The target was a DUF1076 domain-containing protein from Escherichia.

Target sequence: DNNYFQSVMAEHRENKTGNKILMEKINSCVFGTDSNHFSCPESFLTCPITLDTPANGVFMRNSQGAEICSLYDKDALVQLVETGGAHPLSREPITESMIMRKDECHFDTKREAFCCK

Starting antibody Fv, numbered sequentially along each chain: VH: QVQLVQSGAEVKKPGASVKVSCKGSGYTFFTSIMHWVRQAPGQRLEWIGEIDVLERVARYNQKFKGRVTLTVDISASTAYMELSSLRSEDTAVYYCARSEFNYLVIAIWGQGTLVTVSS VL: DVVMTQSPLSLPVTPGEPASISCRSSQSLPNILGNIPLNWYLQKPGQSPQLLIYGASRRYSGVPDRFSGSGSGTDFTLKISRVEAEDVGVYYCMQDLQLPFTFGQGTKVEIK

Computed backbone of the complex, before any changes:
């Protein structure tokens, strides 16, 4: 069916464009995660995807609109997005608005979590 | 050291509700996800749901949606699971368990709470 | 839901000999930079489950090195190189890729 085929191709193009915008946000927010960068226990520098401390990190909100965020390995996050994977913690689609710049986030020692805004 | 201590065994009649508590110690309670898992006699472990303690957002196994409510009391370092409209097949040991490694891997388990539903 | 299927369901063993438990998932579990969302638990008689292996192959703190995990895609294996009396119980694989998290049927390991 021509309509079915064209619908599949249009959906494919839209998904590719959305991933490009998300990837550009991730690349613009990545930073080196030298251990002297943050005053927090090392367990909070562990990427939820790899379960290792990233060398190149990106903050992502724990869920849509959340004030709490976690540190992710940039390459792992890219691979997750490229394979269409859901957010590791919230199981939501990953969106551009979840990706935070380093300067938008800080470790809150009282809450023992990274916070953004 | 990290511990999860659950409330004691309960005996309930069909149609009633049960609320199981799970008190955490030895870690910062609100920086984890608390999971609930049950095991009926002779059966496999079954995931009920999870609650992000700090955000107070719960996610449920669809099988239990509408009958289960997960809540937390951060000041008491205690999570709660309430299961309503109990049936005999809800007889099981109910576990709380917390994630480790930045919210992902279920690693630390409570001792379990036997809930018996009988006429 | 992702269905997890274990074999064998019952595994009588002689102390000192190896044991192997198979786990199959109904859909592929991705490997993202060395992490596969597949975990193994041991539930000893009368006890709550305890984590043995996470990420398909990573040994949890305090777990003896006679336990090892391997596998990829849909097929996973837990091996005990030399079974000891304390290793009796029911072993479960579990996927934490997507909700609901799901467990295998369990493999009961017992001394014969």
């Amino acid at each position: 069916d021509n309509n079915y085929f064209q619908s599949v191709m249009a959906e494919h193009r839209e998904n590719k464009t959305g991933n490009k915008i998300l990837m550009e946000k991730i690349n613009s927010c990545v930073f080196g995660t030298d251990s002297n960068h943050f005053s927090c226990p090392e367990s909070f520098l562990t990427c939820p995807i790899t379960l290792d401390t990233p060398a190149n990190g990106v903050f992502m909100r724990n869920s849509q609109g959340a004030e709490i965020c976690s540190l992710y390995d940039k390459d792992a996050l890219v691979q997750l997005v490229e394979t269409g994977g859901a957010h590791p913690l919230s199981r939501e689609p990953i969106t551009e608005s979840m990706i935070m710049r380093k300067d938008e986030c800080h470790f809150d020692t009282k809450r023992e979590a990274f916070c953004c805004k | 050291q990290v511990q999860l201590v659950q409330s004691g065994a309960e005996v309930k009649k069909p149609g009633a509700s049960v609320k199981v508590s799970c008190k955490g110690s030895g870690y910062t309670f609100f920086t984890s996800i608390m999971h609930w898992v049950r095991q009926a006699p002779g059966q496999r472990l079954e995931w009920i749901g999870e609650i992000d303690v700090l955000e107070r957002v719960a996610r449920y196994n669809q099988k239990f949606k509408g009958r289960v409510t997960l809540t937390v009391d951060i000041s008491a370092s205690t999570a709660y699971m309430e299961l309503s409209s109990l049936r005999s097949e809800d007889t099981a040991v109910y576990y709380c368990a917390r994630s480790e490694f930045n919210y992902l891997v279920i690693a630390i388990w409570g001792q379990g709470t036997l809930v018996t539903v009988s006429s | 839901d992702v269905v997890m299927t274990q074999s064998p369901l019952s595994l009588p063993v002689t102390p000192g000999e190896p044991a192997s438990i198979s786990c199959r998932s109904s859909q592929s579990l991705p490997n993202i930079l060395g992490n596969i969302p597949l975990n193994w638990y041991l539930q000893k008689p009368g006890q709550s489950p305890q984590l043995l292996i996470y990420g398909a192959s990573r040994r949890y703190s305090g777990v003896p090195d006679r336990f090892s995990g391997s596998g990829s895609g849909t097929d996973f294996t837990l091996k005990i190189s030399r079974v000891e009396a304390e290793d009796v119980g029911v072993y479960y694989c579990m996927q934490d890729l997507q909700l609901p998290f799901t467990f295998g049927q369990g493999t009961k390991v017992e001394i014969k």

All structures and outcomes here came from computational prediction, not from measurement.

In round 1, heavy F101R was predicted to benefit binding, and the variant became the parent. Heavy Phe101, in CDR-H3, had only grazed target Leu51, whereas arginine lay against target Leu89. Heavy Glu50 also gained a salt bridge to target Arg91. The arginine's flexible hydrocarbon stem may have reached a nonpolar surface that the ring had missed.

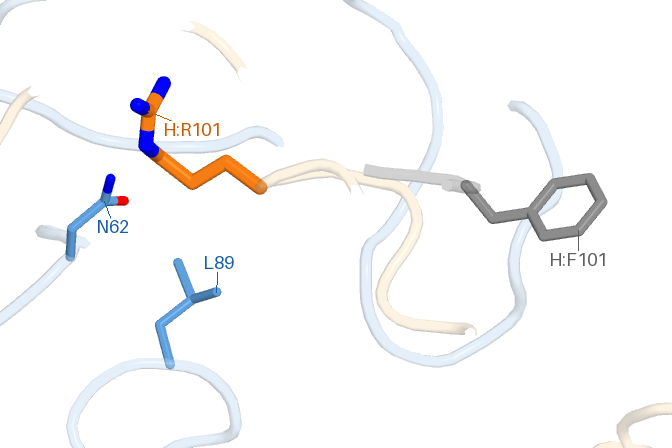
Heavy F101R near target Asn62 and Leu89, with the old binder laid onto the new pose, the old side chain gray, the new one orange and target residues blue. Each close-up shows one of several predicted models, with close polar atoms joined by dashes; the discussion ignores those that don't recur across predictions.

In round 2, predicted affinity after heavy Y103P turned out lower, and the parent was kept. Tyrosine and proline both rested on target Leu51, and the variant even added contacts through heavy Thr31 and light Asn35. The contacts therefore did not explain the decline, although proline may have constrained the CDR-H3 backbone unfavorably.

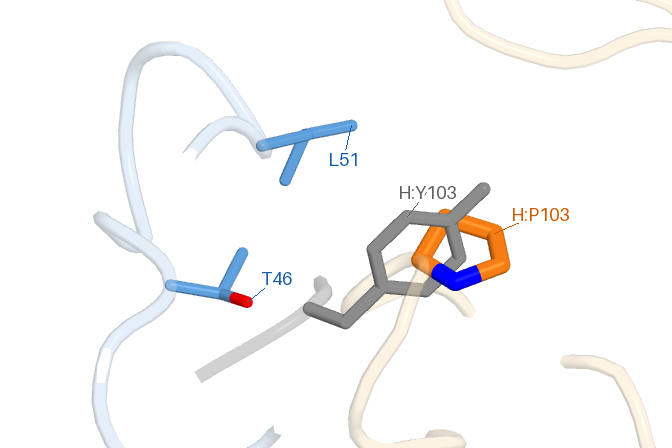
Heavy Y103P with target Thr46 and Leu51.

The light L33G variant, built in round 3, was modelled as the stronger binder and replaced the parent. Light Leu33, in CDR-L1, had lain against target Thr50, Asp75 and Ala76. Glycine gave up these contacts but kept the backbone hydrogen bond to target Gln79. The heavy Glu50 salt bridge also disappeared, as did the contact between light Ile32 and target Ala76. Losses alone could not account for a gain, but glycine possibly relaxed the loop or removed a greasy group from beside the target's aspartate.

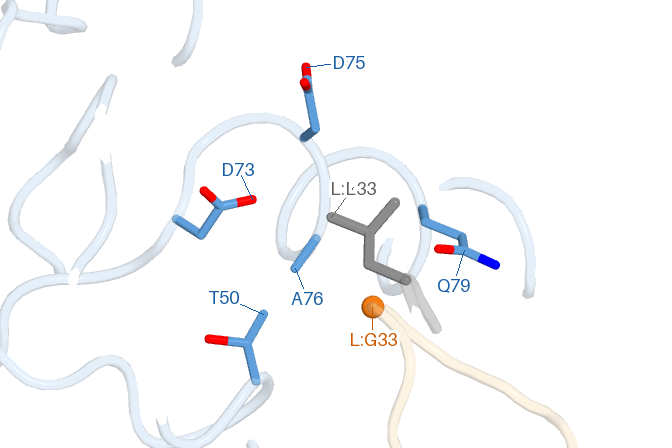
Light L33G with target Thr50, Asp73, Asp75, Ala76 and Gln79.

Carrying light N31Y in round 4, the binder was expected to attach less firmly, and the substitution was dropped. Both residues hydrogen-bonded to target Gln79 through the backbone, so the ring added no contact. Neighboring light Ile32 lost its hold on target Ile49, suggesting that the extra bulk disturbed the seating of CDR-L1.

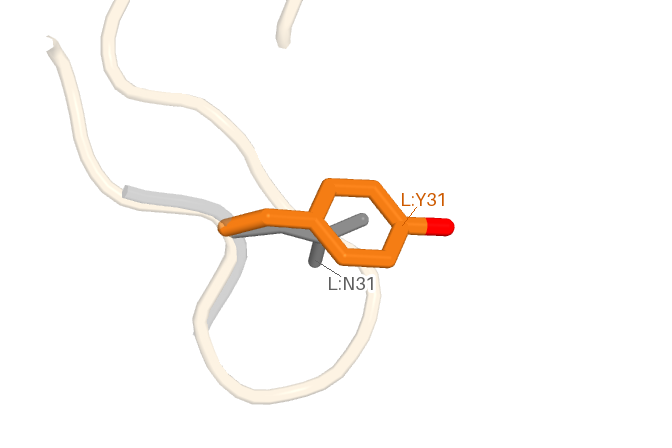
Light N31Y, with no target residue close enough to be drawn.

With heavy Y103I included in round 5, the binder was predicted to underperform the parent, which stayed in place. Tyrosine had leaned on target Leu51, but the shorter, beta-branched isoleucine scarcely reached it. Heavy Arg101 moved from target Leu89 to Ser43, heavy Asn102 lost a hydrogen bond to the backbone of that serine, and heavy Leu104 left target Pro88. A new contact between heavy Thr31 and target Glu112 apparently did not offset this rearrangement of CDR-H3.

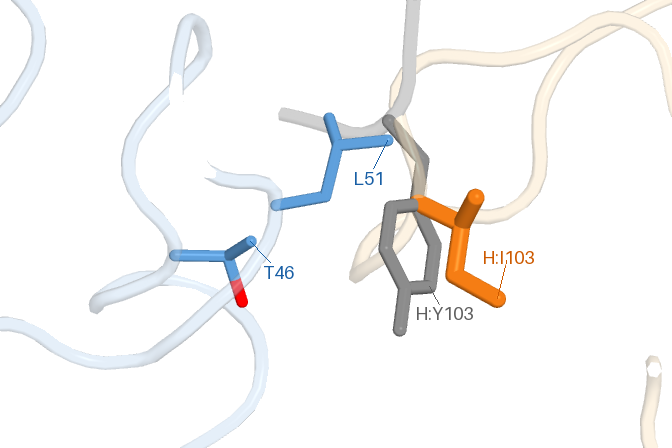
Heavy Y103I with target Thr46 and Leu51.

Round 6 concerned light I32S: predicted binding worsened sharply, and the variant was set aside. Light Ile32 had nestled among target Ile49, Gln79 and Leu80, the latter two on a helix. The serine variant could not be placed reliably on the target, so its contacts were unknown. A small polar side chain probably could not replace a hydrophobic anchor on this patch.

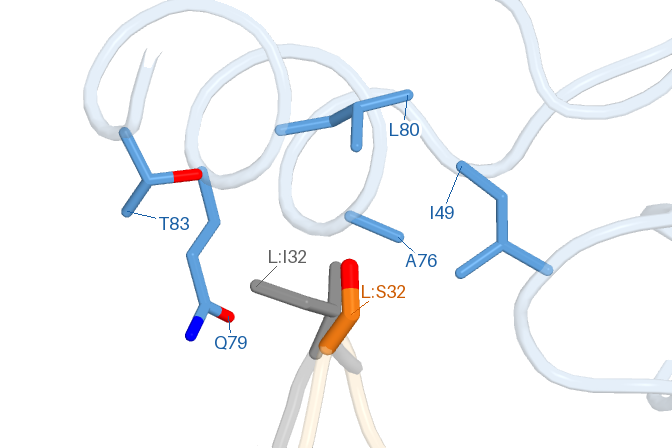
Light I32S with target Ile49, Ala76, Gln79, Leu80 and Thr83.

Applied in round 7, heavy T31D was predicted to be detrimental and was not kept. Heavy Thr31, in CDR-H1, had brushed target Phe44 and Glu112, while aspartate brushed only the phenylalanine. Heavy Thr28 lost its packing against target Glu112, and heavy Arg101 came off target Leu89. Repulsion between the new carboxylate and the target's glutamate was a plausible cause.

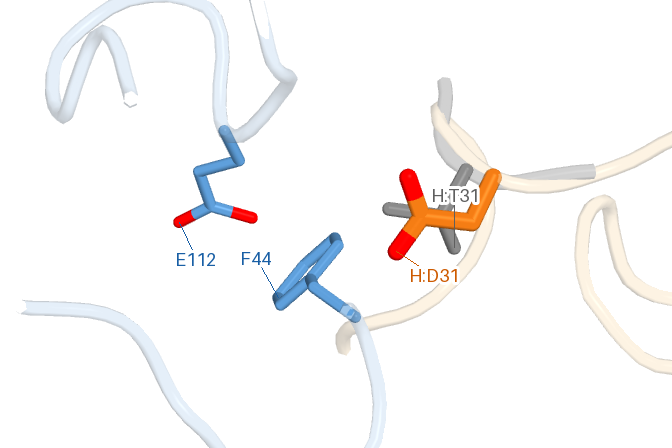
Heavy T31D with target Phe44 and Glu112.

In round 8, computed affinity following heavy Y103R was essentially unchanged, so the parent kept its tyrosine. Arginine traded close contact with target Leu51 for glancing contacts with target Thr46 and Leu51, and heavy Thr31 settled against target Phe44. Taken with the proline and isoleucine results, this suggested that the position accepted long side chains without branching or constraint near the backbone, aromatic or not.

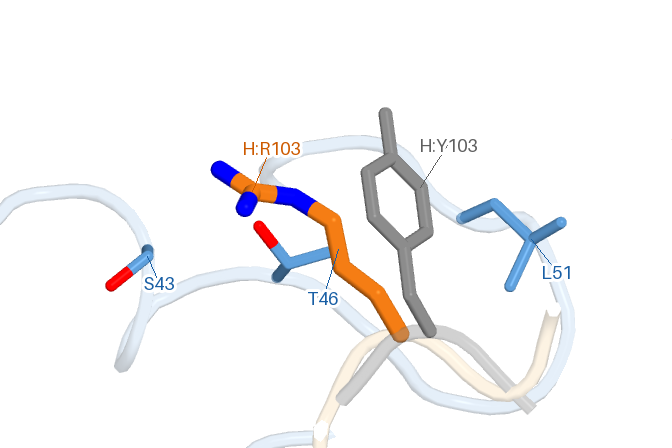
Heavy Y103R with target Ser43, Thr46 and Leu51.

The heavy T28S variant of round 9 was predicted to be the stronger binder and became the parent. Serine kept the hydrogen bond from CDR-H1 to target Glu112 but lacked threonine's additional packing. Heavy Thr31 gained contact with target Phe44, heavy Leu54 took over from heavy Phe30 against target Arg111, and heavy Glu55 hydrogen-bonded to target Asn62. The hydroxyl seemed to be the useful part, and removing the methyl may have let nearby residues settle.

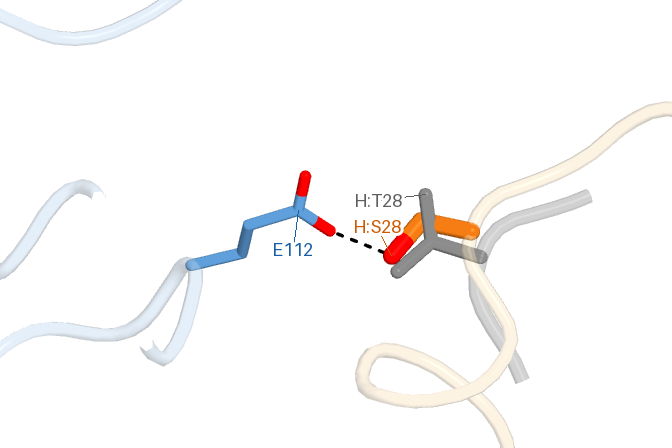
Heavy T28S with target Glu112.

Carrying light D96N in round 10, the binder was expected to attach about as firmly as the parent, which was retained. Aspartate and asparagine at this CDR-L3 position both made only marginal contact with target Arg91, so the negative charge probably contributed little. Heavy Asn102 gained a hydrogen bond to target Ser70, while heavy Glu55 lost its bond to target Asn62.

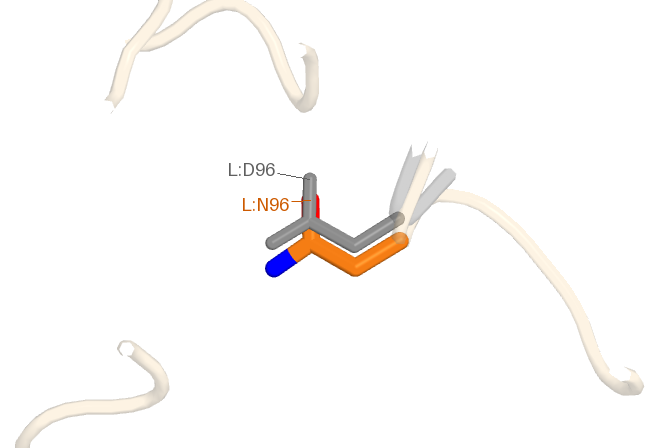
Light D96N, with no target residue near enough to be shown.

With heavy L104W in round 11, the binder fell behind the parent in predicted binding and was not carried forward. Leucine had fitted against target Pro48, Pro88 and Leu89. Tryptophan spread over target Thr46, Pro48, Leu51, Ser70 and Leu89 and hydrogen-bonded to the threonine's backbone. Heavy Arg101 and Asn102 gained contacts too, but heavy Tyr103 lost target Leu51, and heavy Glu55 lost its hydrogen bond. The large indole may have won its wider footprint by displacing better-placed neighbors.

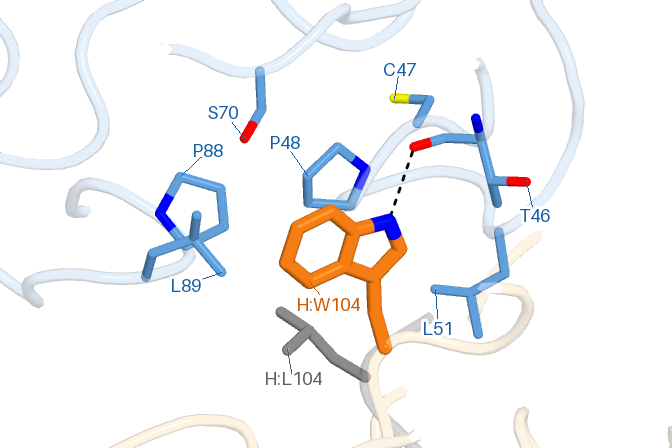
Heavy L104W with target Thr46, Cys47, Pro48, Leu51, Ser70, Pro88 and Leu89.

Round 12 examined heavy V105K: modelled binding held, and the parent stood. Valine in this CDR-H3 position had just reached target Leu51, whereas the longer lysine lay against it, with no changes elsewhere. The added contact may have been balanced by the cost of bringing a charge near a nonpolar residue.

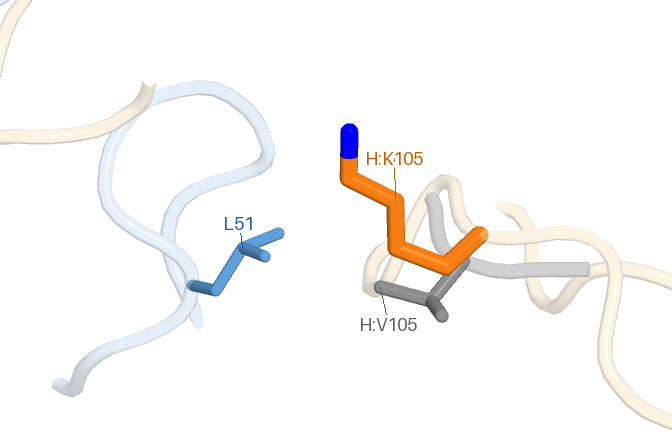
Heavy V105K with target Leu51.

In round 13, heavy L54Y was predicted to harm binding and was discarded. Heavy Leu54, in CDR-H2, had rested on target Ile68 and Arg111. Tyrosine kept both contacts and added hydrogen bonds to target Glu67 and Arg111. However, the bonds from heavy Ser28 to target Glu112 and from heavy Glu55 to target Asn62 were lost, perhaps because accommodating the ring shifted both loops.

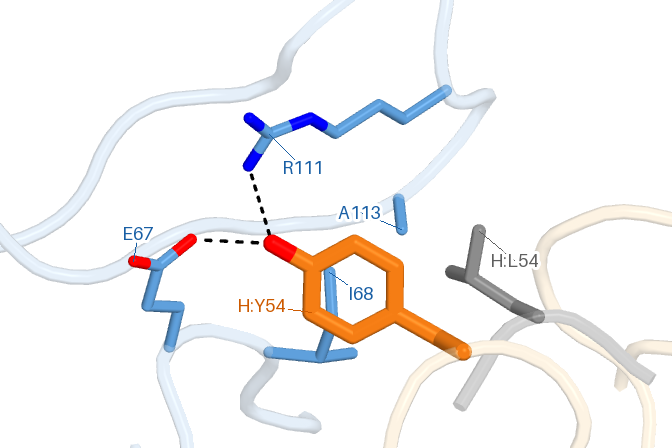
Heavy L54Y with target Glu67, Ile68, Arg111 and Ala113.

In round 14, predicted affinity following heavy L54G came out lower, and leucine stayed. Glycine made no lasting contact with the target. Heavy Phe30 moved onto the vacated target Ile68 and Arg111, and heavy Thr31 reached target Ala113, but heavy Glu55 again lost its hydrogen bond. Together with the tyrosine result, this pointed to a preference for a medium-sized aliphatic side chain.

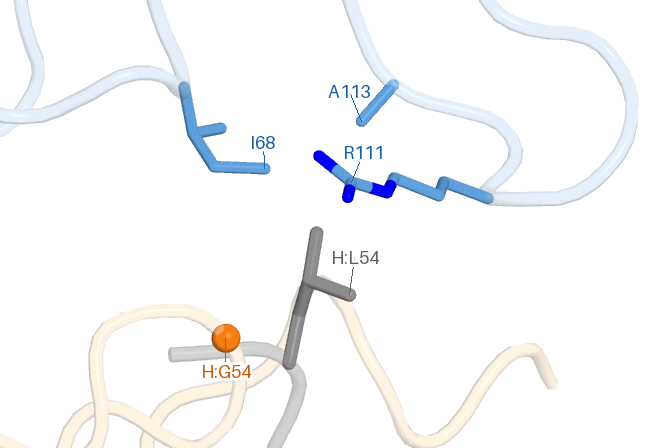
Heavy L54G with target Ile68, Arg111 and Ala113.

The heavy N102L variant, built in round 15, was computed to be a much weaker binder and was rejected. Asparagine had sat lightly among target Ser43, Phe44, Thr46, Cys47, Pro48 and Ser70, while leucine pressed on target Ser43 alone. Heavy Leu54 left target Arg111, heavy Glu55 lost its bond to target Asn62, and light Leu97 lost its backbone hydrogen bond to target Arg91. A compact amide probably suited this hydroxyl-lined site, where it had formed hydrogen bonds in some variants and leucine's side chain could form none.

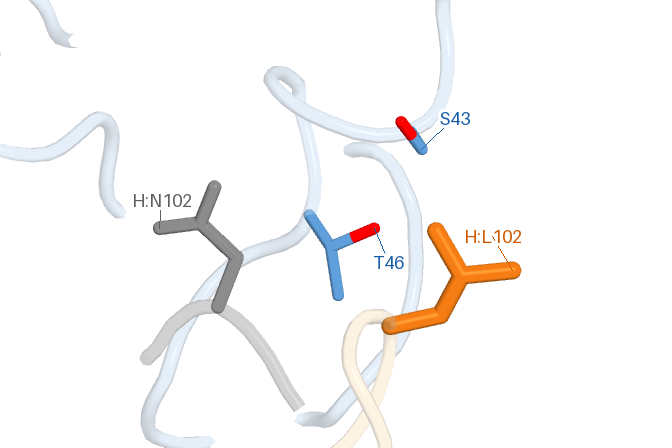
Heavy N102L with target Ser43 and Thr46, the old binder laid onto the new pose.

Carrying heavy F30L in round 16, the binder was expected to attach more firmly, and the substitution was kept. Heavy Phe30 had only skimmed target Lys110, Arg111 and Glu112, whereas leucine settled against the arginine. Elsewhere, heavy Leu104 lost contact with target Pro88. The smaller, more adaptable side chain may have fitted along the arginine's stem better than a rigid ring.

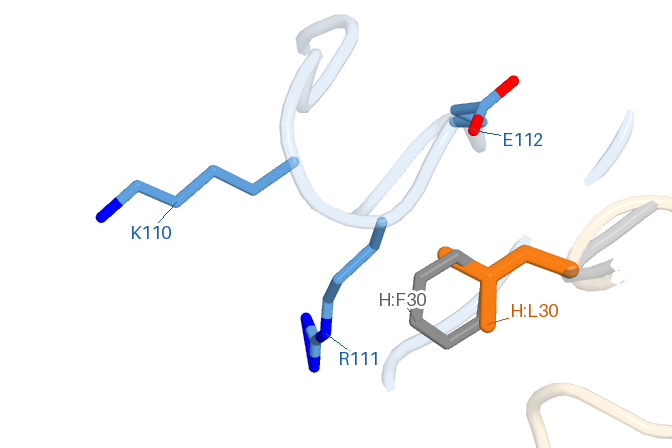
Heavy F30L with target Lys110, Arg111 and Glu112.

This variant was the best of the series, combining heavy T28S, F30L and F101R with light L33G. It was predicted to bind far better than the starting design, and its interface was modelled with confidence.

Final sequence: VH: QVQLVQSGAEVKKPGASVKVSCKGSGYSFLTSIMHWVRQAPGQRLEWIGEIDVLERVARYNQKFKGRVTLTVDISASTAYMELSSLRSEDTAVYYCARSERNYLVIAIWGQGTLVTVSS VL: DVVMTQSPLSLPVTPGEPASISCRSSQSLPNIGGNIPLNWYLQKPGQSPQLLIYGASRRYSGVPDRFSGSGSGTDFTLKISRVEAEDVGVYYCMQDLQLPFTFGQGTKVEIK

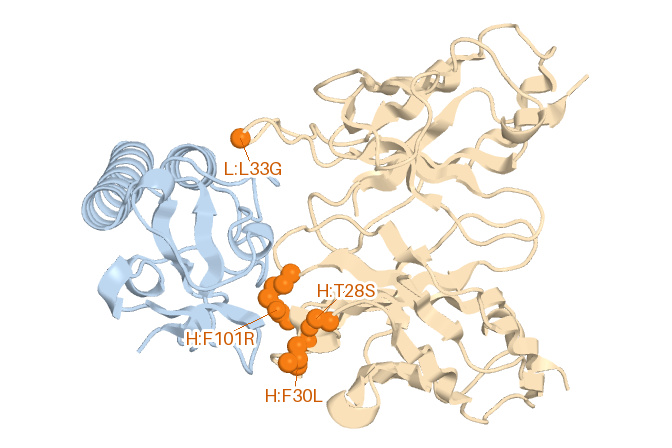
The whole final complex, with the target pale blue, the binder pale orange and the side chains that differ from the start as orange spheres.

Overall, the predictions favored moderately sized hydrophobic side chains on the target's nonpolar surfaces: light Ile32 on target Ile49 and Leu80, heavy Leu104 on target Leu89, heavy Leu54 on target Ile68 and Arg111, and heavy Leu30 on that same arginine. They favored small residues where a hydrogen bond appeared sufficient, with heavy Ser28 at target Glu112 and light Gly33 at target Gln79. In CDR-H3 they preferred arginine to phenylalanine at 101, polar asparagine at 102, and tyrosine or arginine at 103, although the first two positions were not among the final model's main contacts. Untested residues completed the interface, including light Asn35, Tyr54 and Arg58 along target Ile49 to Leu51, light Leu97, Leu99 and Phe101 around target Arg91, and heavy Arg59 at target Leu89 and Ser90.

The predictions weighed most heavily against a small polar residue at light 32 and a hydrophobic one at heavy 102, each judged from a single substitution. They also disfavored negative charge at heavy 31, proline or isoleucine at heavy 103, glycine at heavy 54, and large aromatics at light 31, heavy 54 and heavy 104, even where a ring added contacts of its own.